# Mutating a nanobody against a Rho termination factor N-terminal domain-containing protein

Our target, a Rho termination factor N-terminal domain-containing protein from a marine sediment metagenome, possibly one domain of it: MELKATNREILDLGEGIGEFLEIEDLDVFFSWRLSSIAVVAEPKLKAFNETKRKLDAGYSEDNKDSKGKVVGQKVPPDKVNEWLEKTEVLLEAGVTFDNIGSIKLSELRKMSEEEGIPLSGKIIHLIRVVVVEDVDPVGGKEKKKPEEEKSRSARRTKAKEEKEE

Our starting nanobody, numbered sequentially along the chain: QVQLAETGGGLVQPGGARTLSCAASESLLNFITVGWYRQAPGKPRELVAEITQFGFKDYGDSLKGRFTISRDNAANTVNLQMNNLAPEDTALYYCNADNIYSLEGIQYWGQGTQVTVSS

Every structure and binding outcome here is a prediction from modeling, not a measurement.

1. Introduced into the binder's CDR3, D98E gives a predicted affinity that is improved. Asp98 forms a salt bridge with target Arg53, and the longer glutamate keeps that bridge while also resting against the arginine. The extra reach may outweigh two costs: a nearby like charge, target Asp56, and the loss of binder Thr33's hydrogen bond to Arg53. This candidate becomes the current lead.

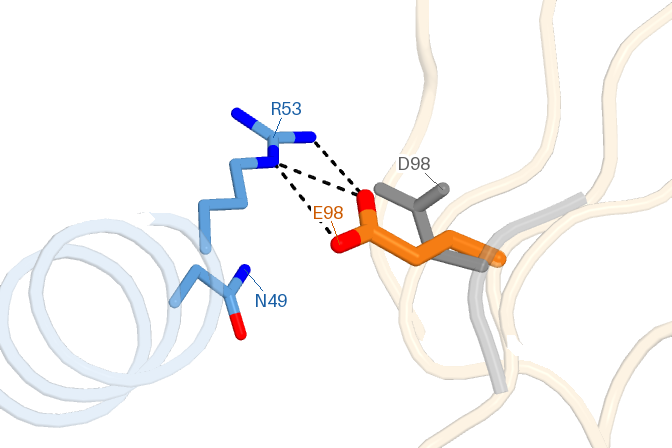
D98E beside target Asn49 and Arg53, with the old side chain gray, the new one orange and target residues blue. The close-ups each come from a single predicted structure, whose polar contacts are dashed; the text goes by what most predictions agree on, which may be fewer bonds.

2. Consider T33S in CDR1 with S102L in CDR3, which tends to worsen predicted binding greatly. Binder position 33 only grazes the target with either side chain. Leu102 adds contact with target Val80 and Trp83, but binder Phe54 loses target Ile10 and Ile17, and binder Tyr101 loses target Leu84. The new hydrophobic contact may come at the expense of established ones.

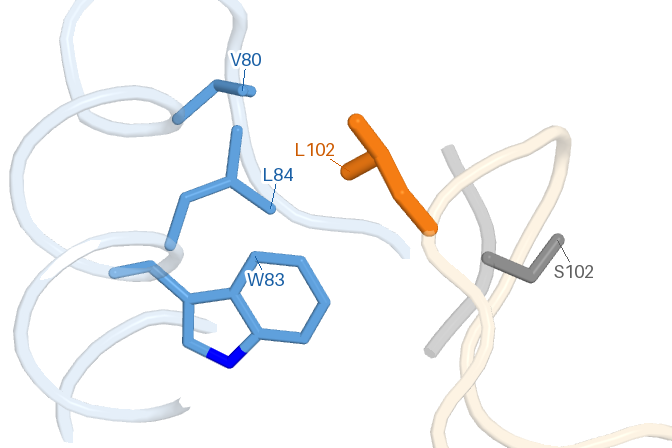
S102L with target Val80, Trp83 and Leu84.

3. Binding to the target under T33S and S102H is predicted to be severely impaired. Histidine, like serine, only brushes target Trp83, and binder Ile32 loses target Leu45. These small shifts hardly explain the drop. T33S is common to this candidate and the previous one, but both also enlarge binder residue 102, so we cannot separate the causes.

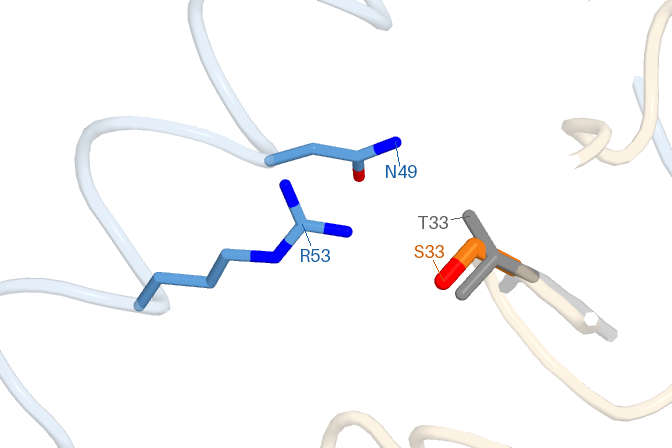
T33S with target Asn49 and Arg53.

4. T52N in CDR2 with L103R in CDR3: a better binder, by prediction. Asn52 keeps threonine's contact with target Leu45 and adds a hydrogen bond to target Glu42. Where Leu103 hardly reached the target, arginine lies along its Leu84 and hydrogen-bonds to its Asn81. Binder Gln107 and Trp109 also gain hydrogen bonds to target Gln73. Either mutation could be responsible, and both enter the current lead.

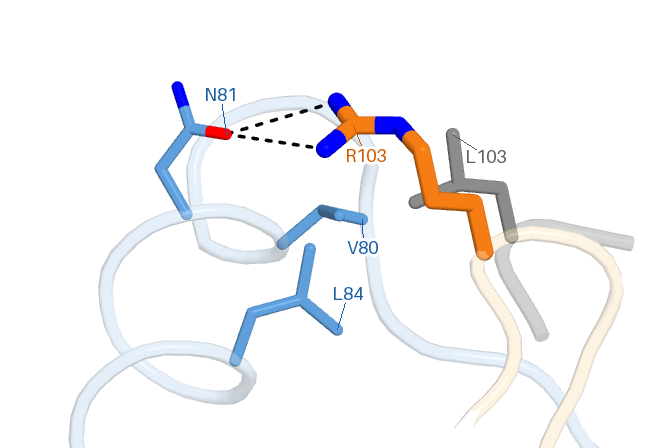
L103R with target Val80, Asn81 and Leu84.

5. Computed for F54W in CDR2 with N99S in CDR3: weaker binding to the target. Phe54 nestles among target Ile10, Leu13, Gly14, Ala38, Ala41, Glu42 and Leu45. Tryptophan keeps most of these but loses Glu42, and binder Asn52 loses its hydrogen bond to that glutamate. Binder residue 99 stays peripheral, so I suspect the larger ring fits less well.

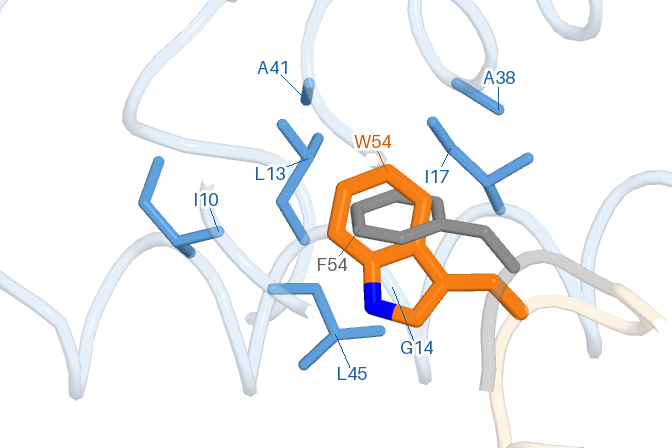
F54W among target Ile10, Leu13, Gly14, Ile17, Ala38, Ala41 and Leu45.

6. Introduced together, F54I, F56L and I106D give a predicted affinity that is badly compromised. The model finds no reliable placement, so we can reason only from the current lead. There, CDR2's Phe56 covers target Ala38, Val39 and Glu42, while CDR3's Ile106 lies against target Asp56, Val75 and Trp83. Removing both aromatic rings and putting a negative charge near Asp56 could each hurt.

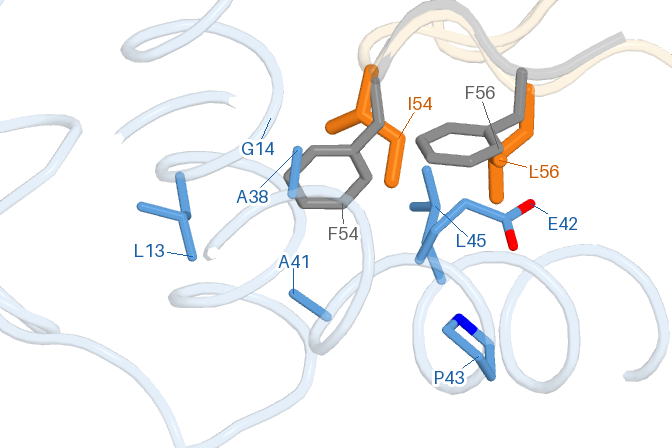
F54I and F56L laid onto the current lead's pose, near target Leu13, Gly14, Ala38, Ala41, Glu42 and Leu45.

7. Consider F56V, N99V and Y101A, which together tend to weaken predicted binding sharply. Val56 keeps only target Glu42, and Val99 remains marginal. In CDR3, alanine gives up Tyr101's packing against target Leu84, Thr87 and Leu91. Binder Ile32 also loses hydrophobic partners, so the likely problem is reduced coverage of several nonpolar patches.

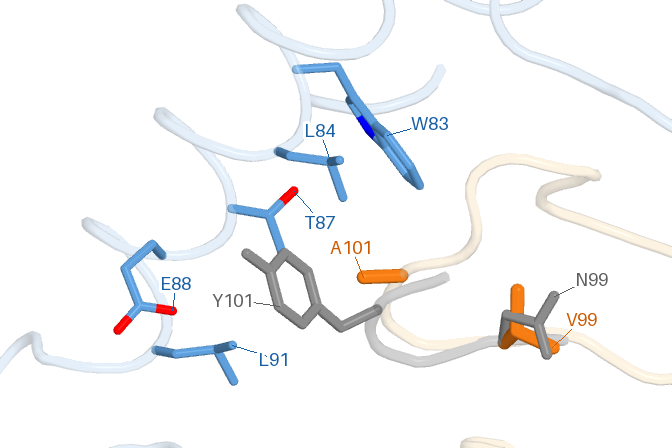
Y101A and N99V, with target Trp83, Leu84, Thr87, Glu88 and Leu91.

8. Binding to the target under I106P is predicted to be roughly preserved. Proline has no backbone NH, and isoleucine's backbone hydrogen bond with target Gln73 disappears, as does contact with target Val75. The ring still meets target Asp56, Ser60, Gln73, Lys74 and Trp83. That hydrogen bond therefore seems dispensable, but the current lead stays as it is.

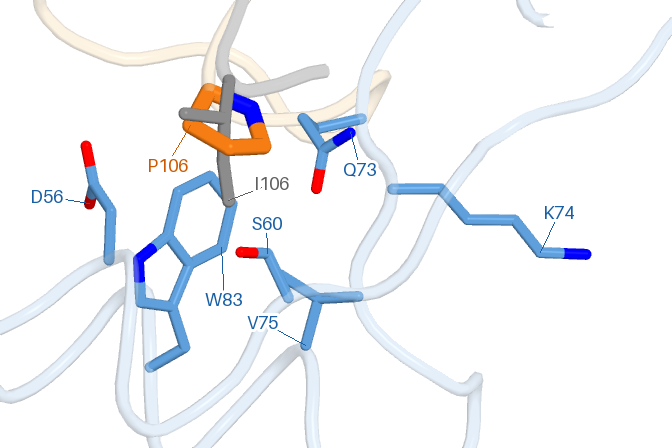
I106P with target Asp56, Ser60, Gln73, Lys74, Val75 and Trp83.

9. F56E with I106L: a far worse binder in the prediction, with no dependable docking. Leucine is a mild change at a binder position that has just tolerated proline. Glutamate, however, replaces a ring that covers target Ala38 and Val39 and puts a like charge by target Glu42. That makes F56E the likelier cause, though it is not tested alone.

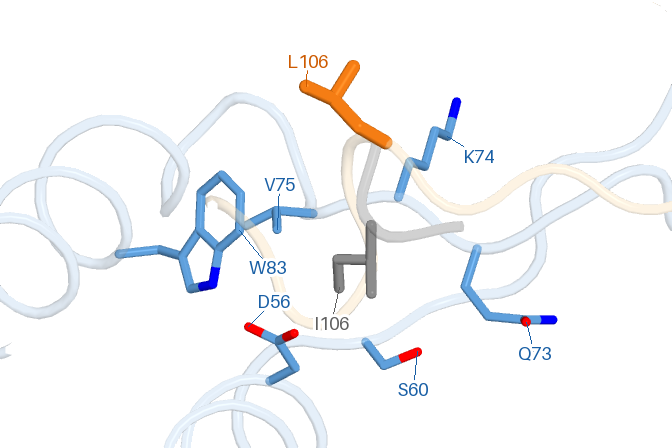
I106L laid onto the current lead's pose, near target Asp56, Ser60, Gln73, Lys74, Val75 and Trp83.

10. Computed for N52Y with Q107P: much weaker binding, and no trustworthy model of the complex. Tyrosine may be too bulky for binder Asn52's place by target Glu42 and Leu45. In CDR3, proline removes the side chain and backbone NH of Gln107, a residue that hydrogen-bonds with target Gln73, and may distort the loop.

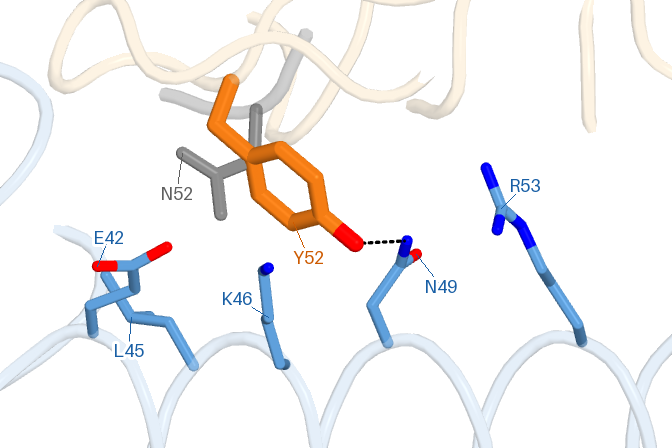
N52Y with target Glu42, Leu45, Lys46, Asn49 and Arg53.

11. Introduced into the binder, Q53L, I106P and Q107N give a predicted affinity that is improved. In CDR2, Gln53 meets only target Gly14, whereas leucine also reaches Leu11 and Glu15 on that helix. Pro106 keeps target Asp56 and Trp83, Asn107 makes no lasting contact, and binder Trp109 loses its hydrogen bonds to target Val71 and Gln73. Binder Glu98 gains one to target Asn49. Since I106P alone changes little, leucine's wider packing is a plausible but unproven explanation. All three mutations join the current lead.

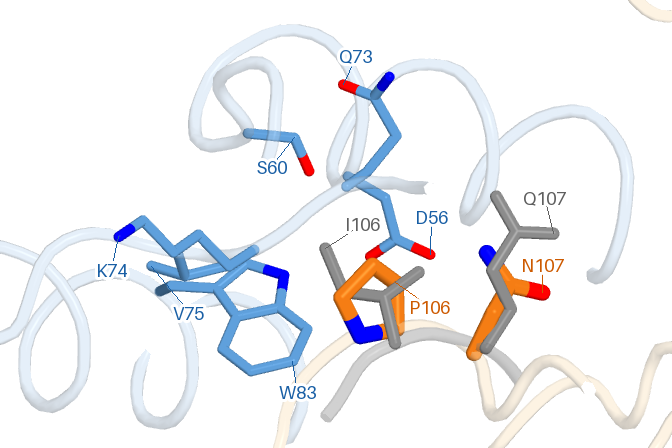
I106P and Q107N with target Asp56, Ser60, Gln73, Lys74, Val75 and Trp83.

12. Consider E98M, N99K and Y101F, which together tend to worsen predicted binding greatly. Phe101 keeps tyrosine's packing partners. Met98 still touches target Arg53 but forms neither the salt bridge nor the hydrogen bond to target Asn49, and Lys99 loses a backbone hydrogen bond to target Lys52. Trading an acid for a base beside this positive patch probably costs the most.

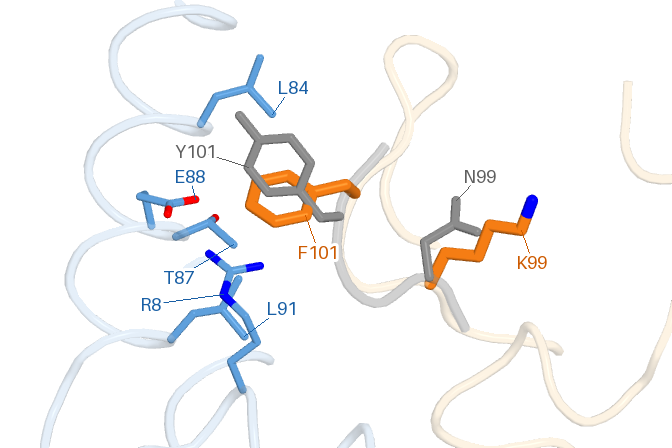
Y101F and N99K, with target Arg8, Leu84, Thr87, Glu88 and Leu91.

13. Binding to the target under L53R, F56N and G105L is predicted to be severely impaired, with no convincing arrangement of the partners. Two hydrophobic CDR2 residues turn polar, putting at risk their packing around target Leu11 and Val39. In CDR3, Gly105 only skims target Trp83, and leucine there might constrain the loop.

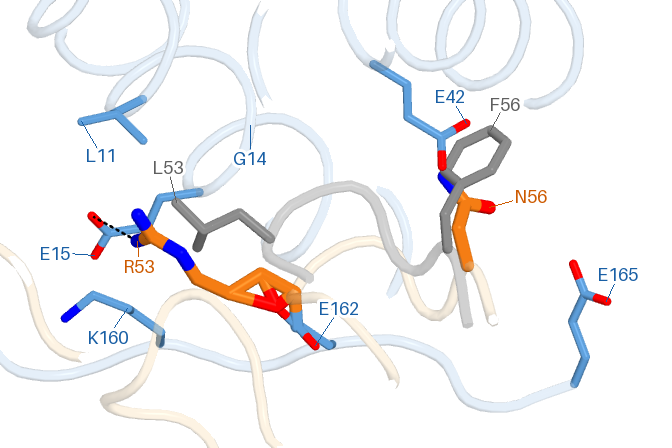
L53R and F56N, with target Leu11, Gly14, Glu15 and Glu42 among the residues drawn.

14. F54K, S102W and R103S: a far worse predicted binder, which the model cannot place with any certainty. Lysine would bring a charge into the largely nonpolar pocket that holds binder Phe54. Tryptophan adds bulk near target Trp83, and serine gives up arginine's reach to target Asn81. Any of these could contribute.

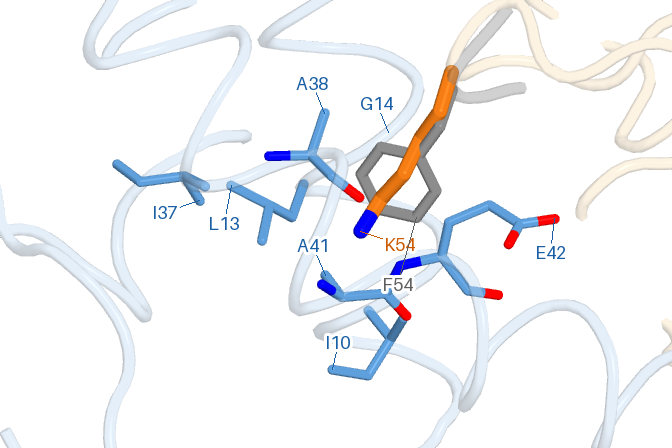
F54K laid onto the current lead's pose, among target Ile10, Leu13, Gly14, Ile37, Ala38, Ala41 and Glu42.

15. Computed for I32V, L53V and F54W: weaker binding to the target. CDR1's Ile32 sits against target Leu11, Leu45, Phe48 and Asn49, which the shorter valine scarcely reaches. Val53 likewise falls short of target Leu11 and Gly14. Trp54 loses target Ile17 and, once again, Glu42. A bigger ring apparently does not make up for two trimmed side chains.

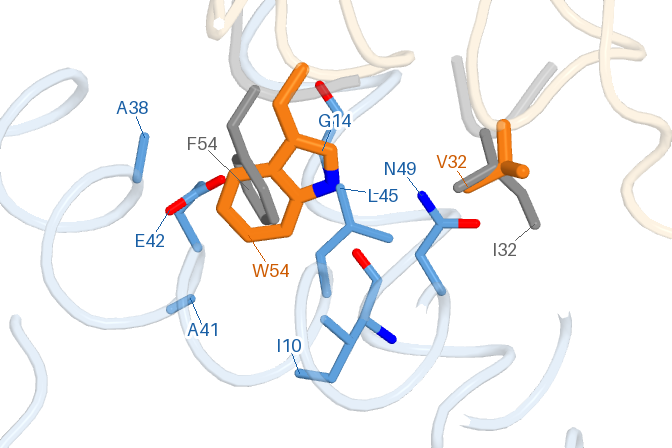
F54W and I32V with target Ile10, Gly14, Ala38, Ala41, Glu42, Leu45 and Asn49.

16. Introduced together, L53F, I100N and S102R give a predicted affinity that is badly compromised. Phe53 adds target Leu45 to leucine's contacts. In CDR3, Asn100 trades packing against target Leu11 for a hydrogen bond to Glu15, and Arg102 forms salt bridges with target Asp12 and Glu15. But the binder shifts, and its Ile32 and Phe54 lose contacts. The new polar pairings seem not to repay that displacement.

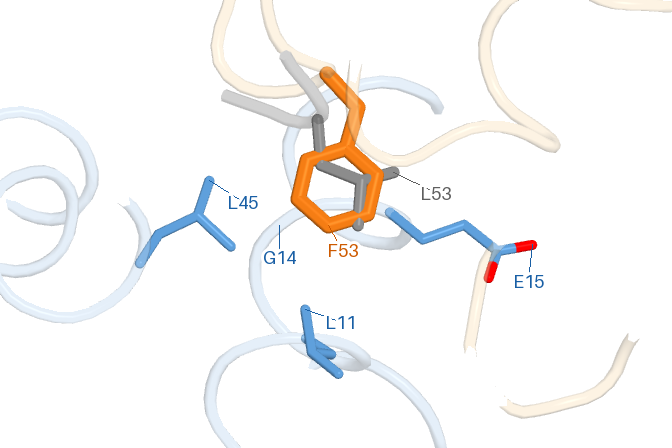
L53F with target Leu11, Gly14, Glu15 and Leu45.

17. Consider Y101R with G105N, which tends to leave predicted binding about the same. Arginine exchanges tyrosine's packing against target Leu84, Thr87 and Leu91 for salt bridges with target Asp12 and Glu15. Asn105 adds a hydrogen bond to the backbone of target Gln73, while binder Arg103 loses its own to target Asn81. Gains and losses appear to cancel, and we keep the current lead.

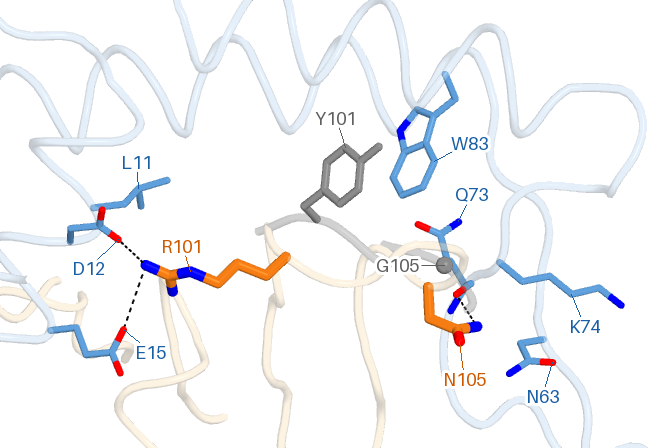
Y101R and G105N with target Leu11, Asp12, Glu15, Asn63, Gln73, Lys74 and Trp83.

18. Binding to the target under N52A, F56Y and P106Q is predicted to be severely impaired, and no credible complex emerges. Alanine cannot make binder Asn52's hydrogen bond to target Glu42. Tyrosine adds a hydroxyl near target Ala38 and Val39, and glutamine replaces a compact ring beside target Trp83. We cannot tell which matters most.

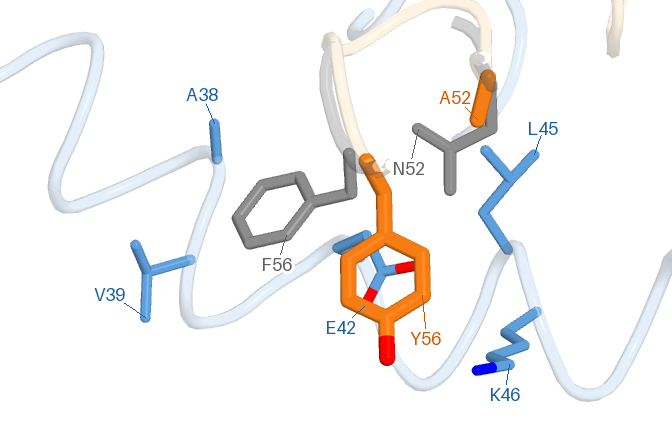
F56Y and N52A laid onto the current lead's pose, near target Ala38, Val39, Glu42, Leu45 and Lys46.

The best design overall is candidate 11, which carries T52N, Q53L, D98E, L103R, I106P and Q107N and is predicted to bind far better than the starting nanobody: QVQLAETGGGLVQPGGARTLSCAASESLLNFITVGWYRQAPGKPRELVAEINLFGFKDYGDSLKGRFTISRDNAANTVNLQMNNLAPEDTALYYCNAENIYSREGPNYWGQGTQVTVSS

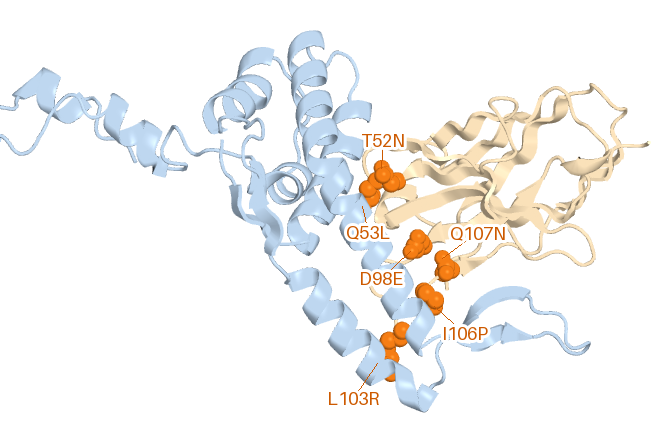
The final complex, with the target pale blue, the binder pale orange and side chains that differ from the start as orange spheres.

So what does this target want? The predictions favor close hydrophobic packing against its helices. Binder Phe54 fills the pocket between target Ile10, Ile17, Ala38 and Leu45, with binder Phe56 alongside and binder Ile32 and Leu53 reaching target Leu11. Every candidate that replaces either phenylalanine fares worse, though always with other mutations present.

Around that core, the predictions favor polar side chains with enough reach. Glutamate at binder position 98 pairs with target Arg53, and D98E is the only improvement made by a single mutation. Asparagine at binder 52 meets target Glu42, and arginine at binder 103 meets target Asn81. Binder Glu50 and Asp58 supply salt bridges to target Arg53 and Lys46, although neither is varied here.

There is more freedom at binder 106, which accepts isoleucine or proline, and at binder 101, where arginine can stand in for tyrosine, at least alongside G105N. The predictions argue against shortening the core's hydrophobic side chains, putting charge at binder 54 or 56, or removing the acid at 98. More tentatively, they discourage enlarging binder Ser102 and making new contacts that displace the existing packing.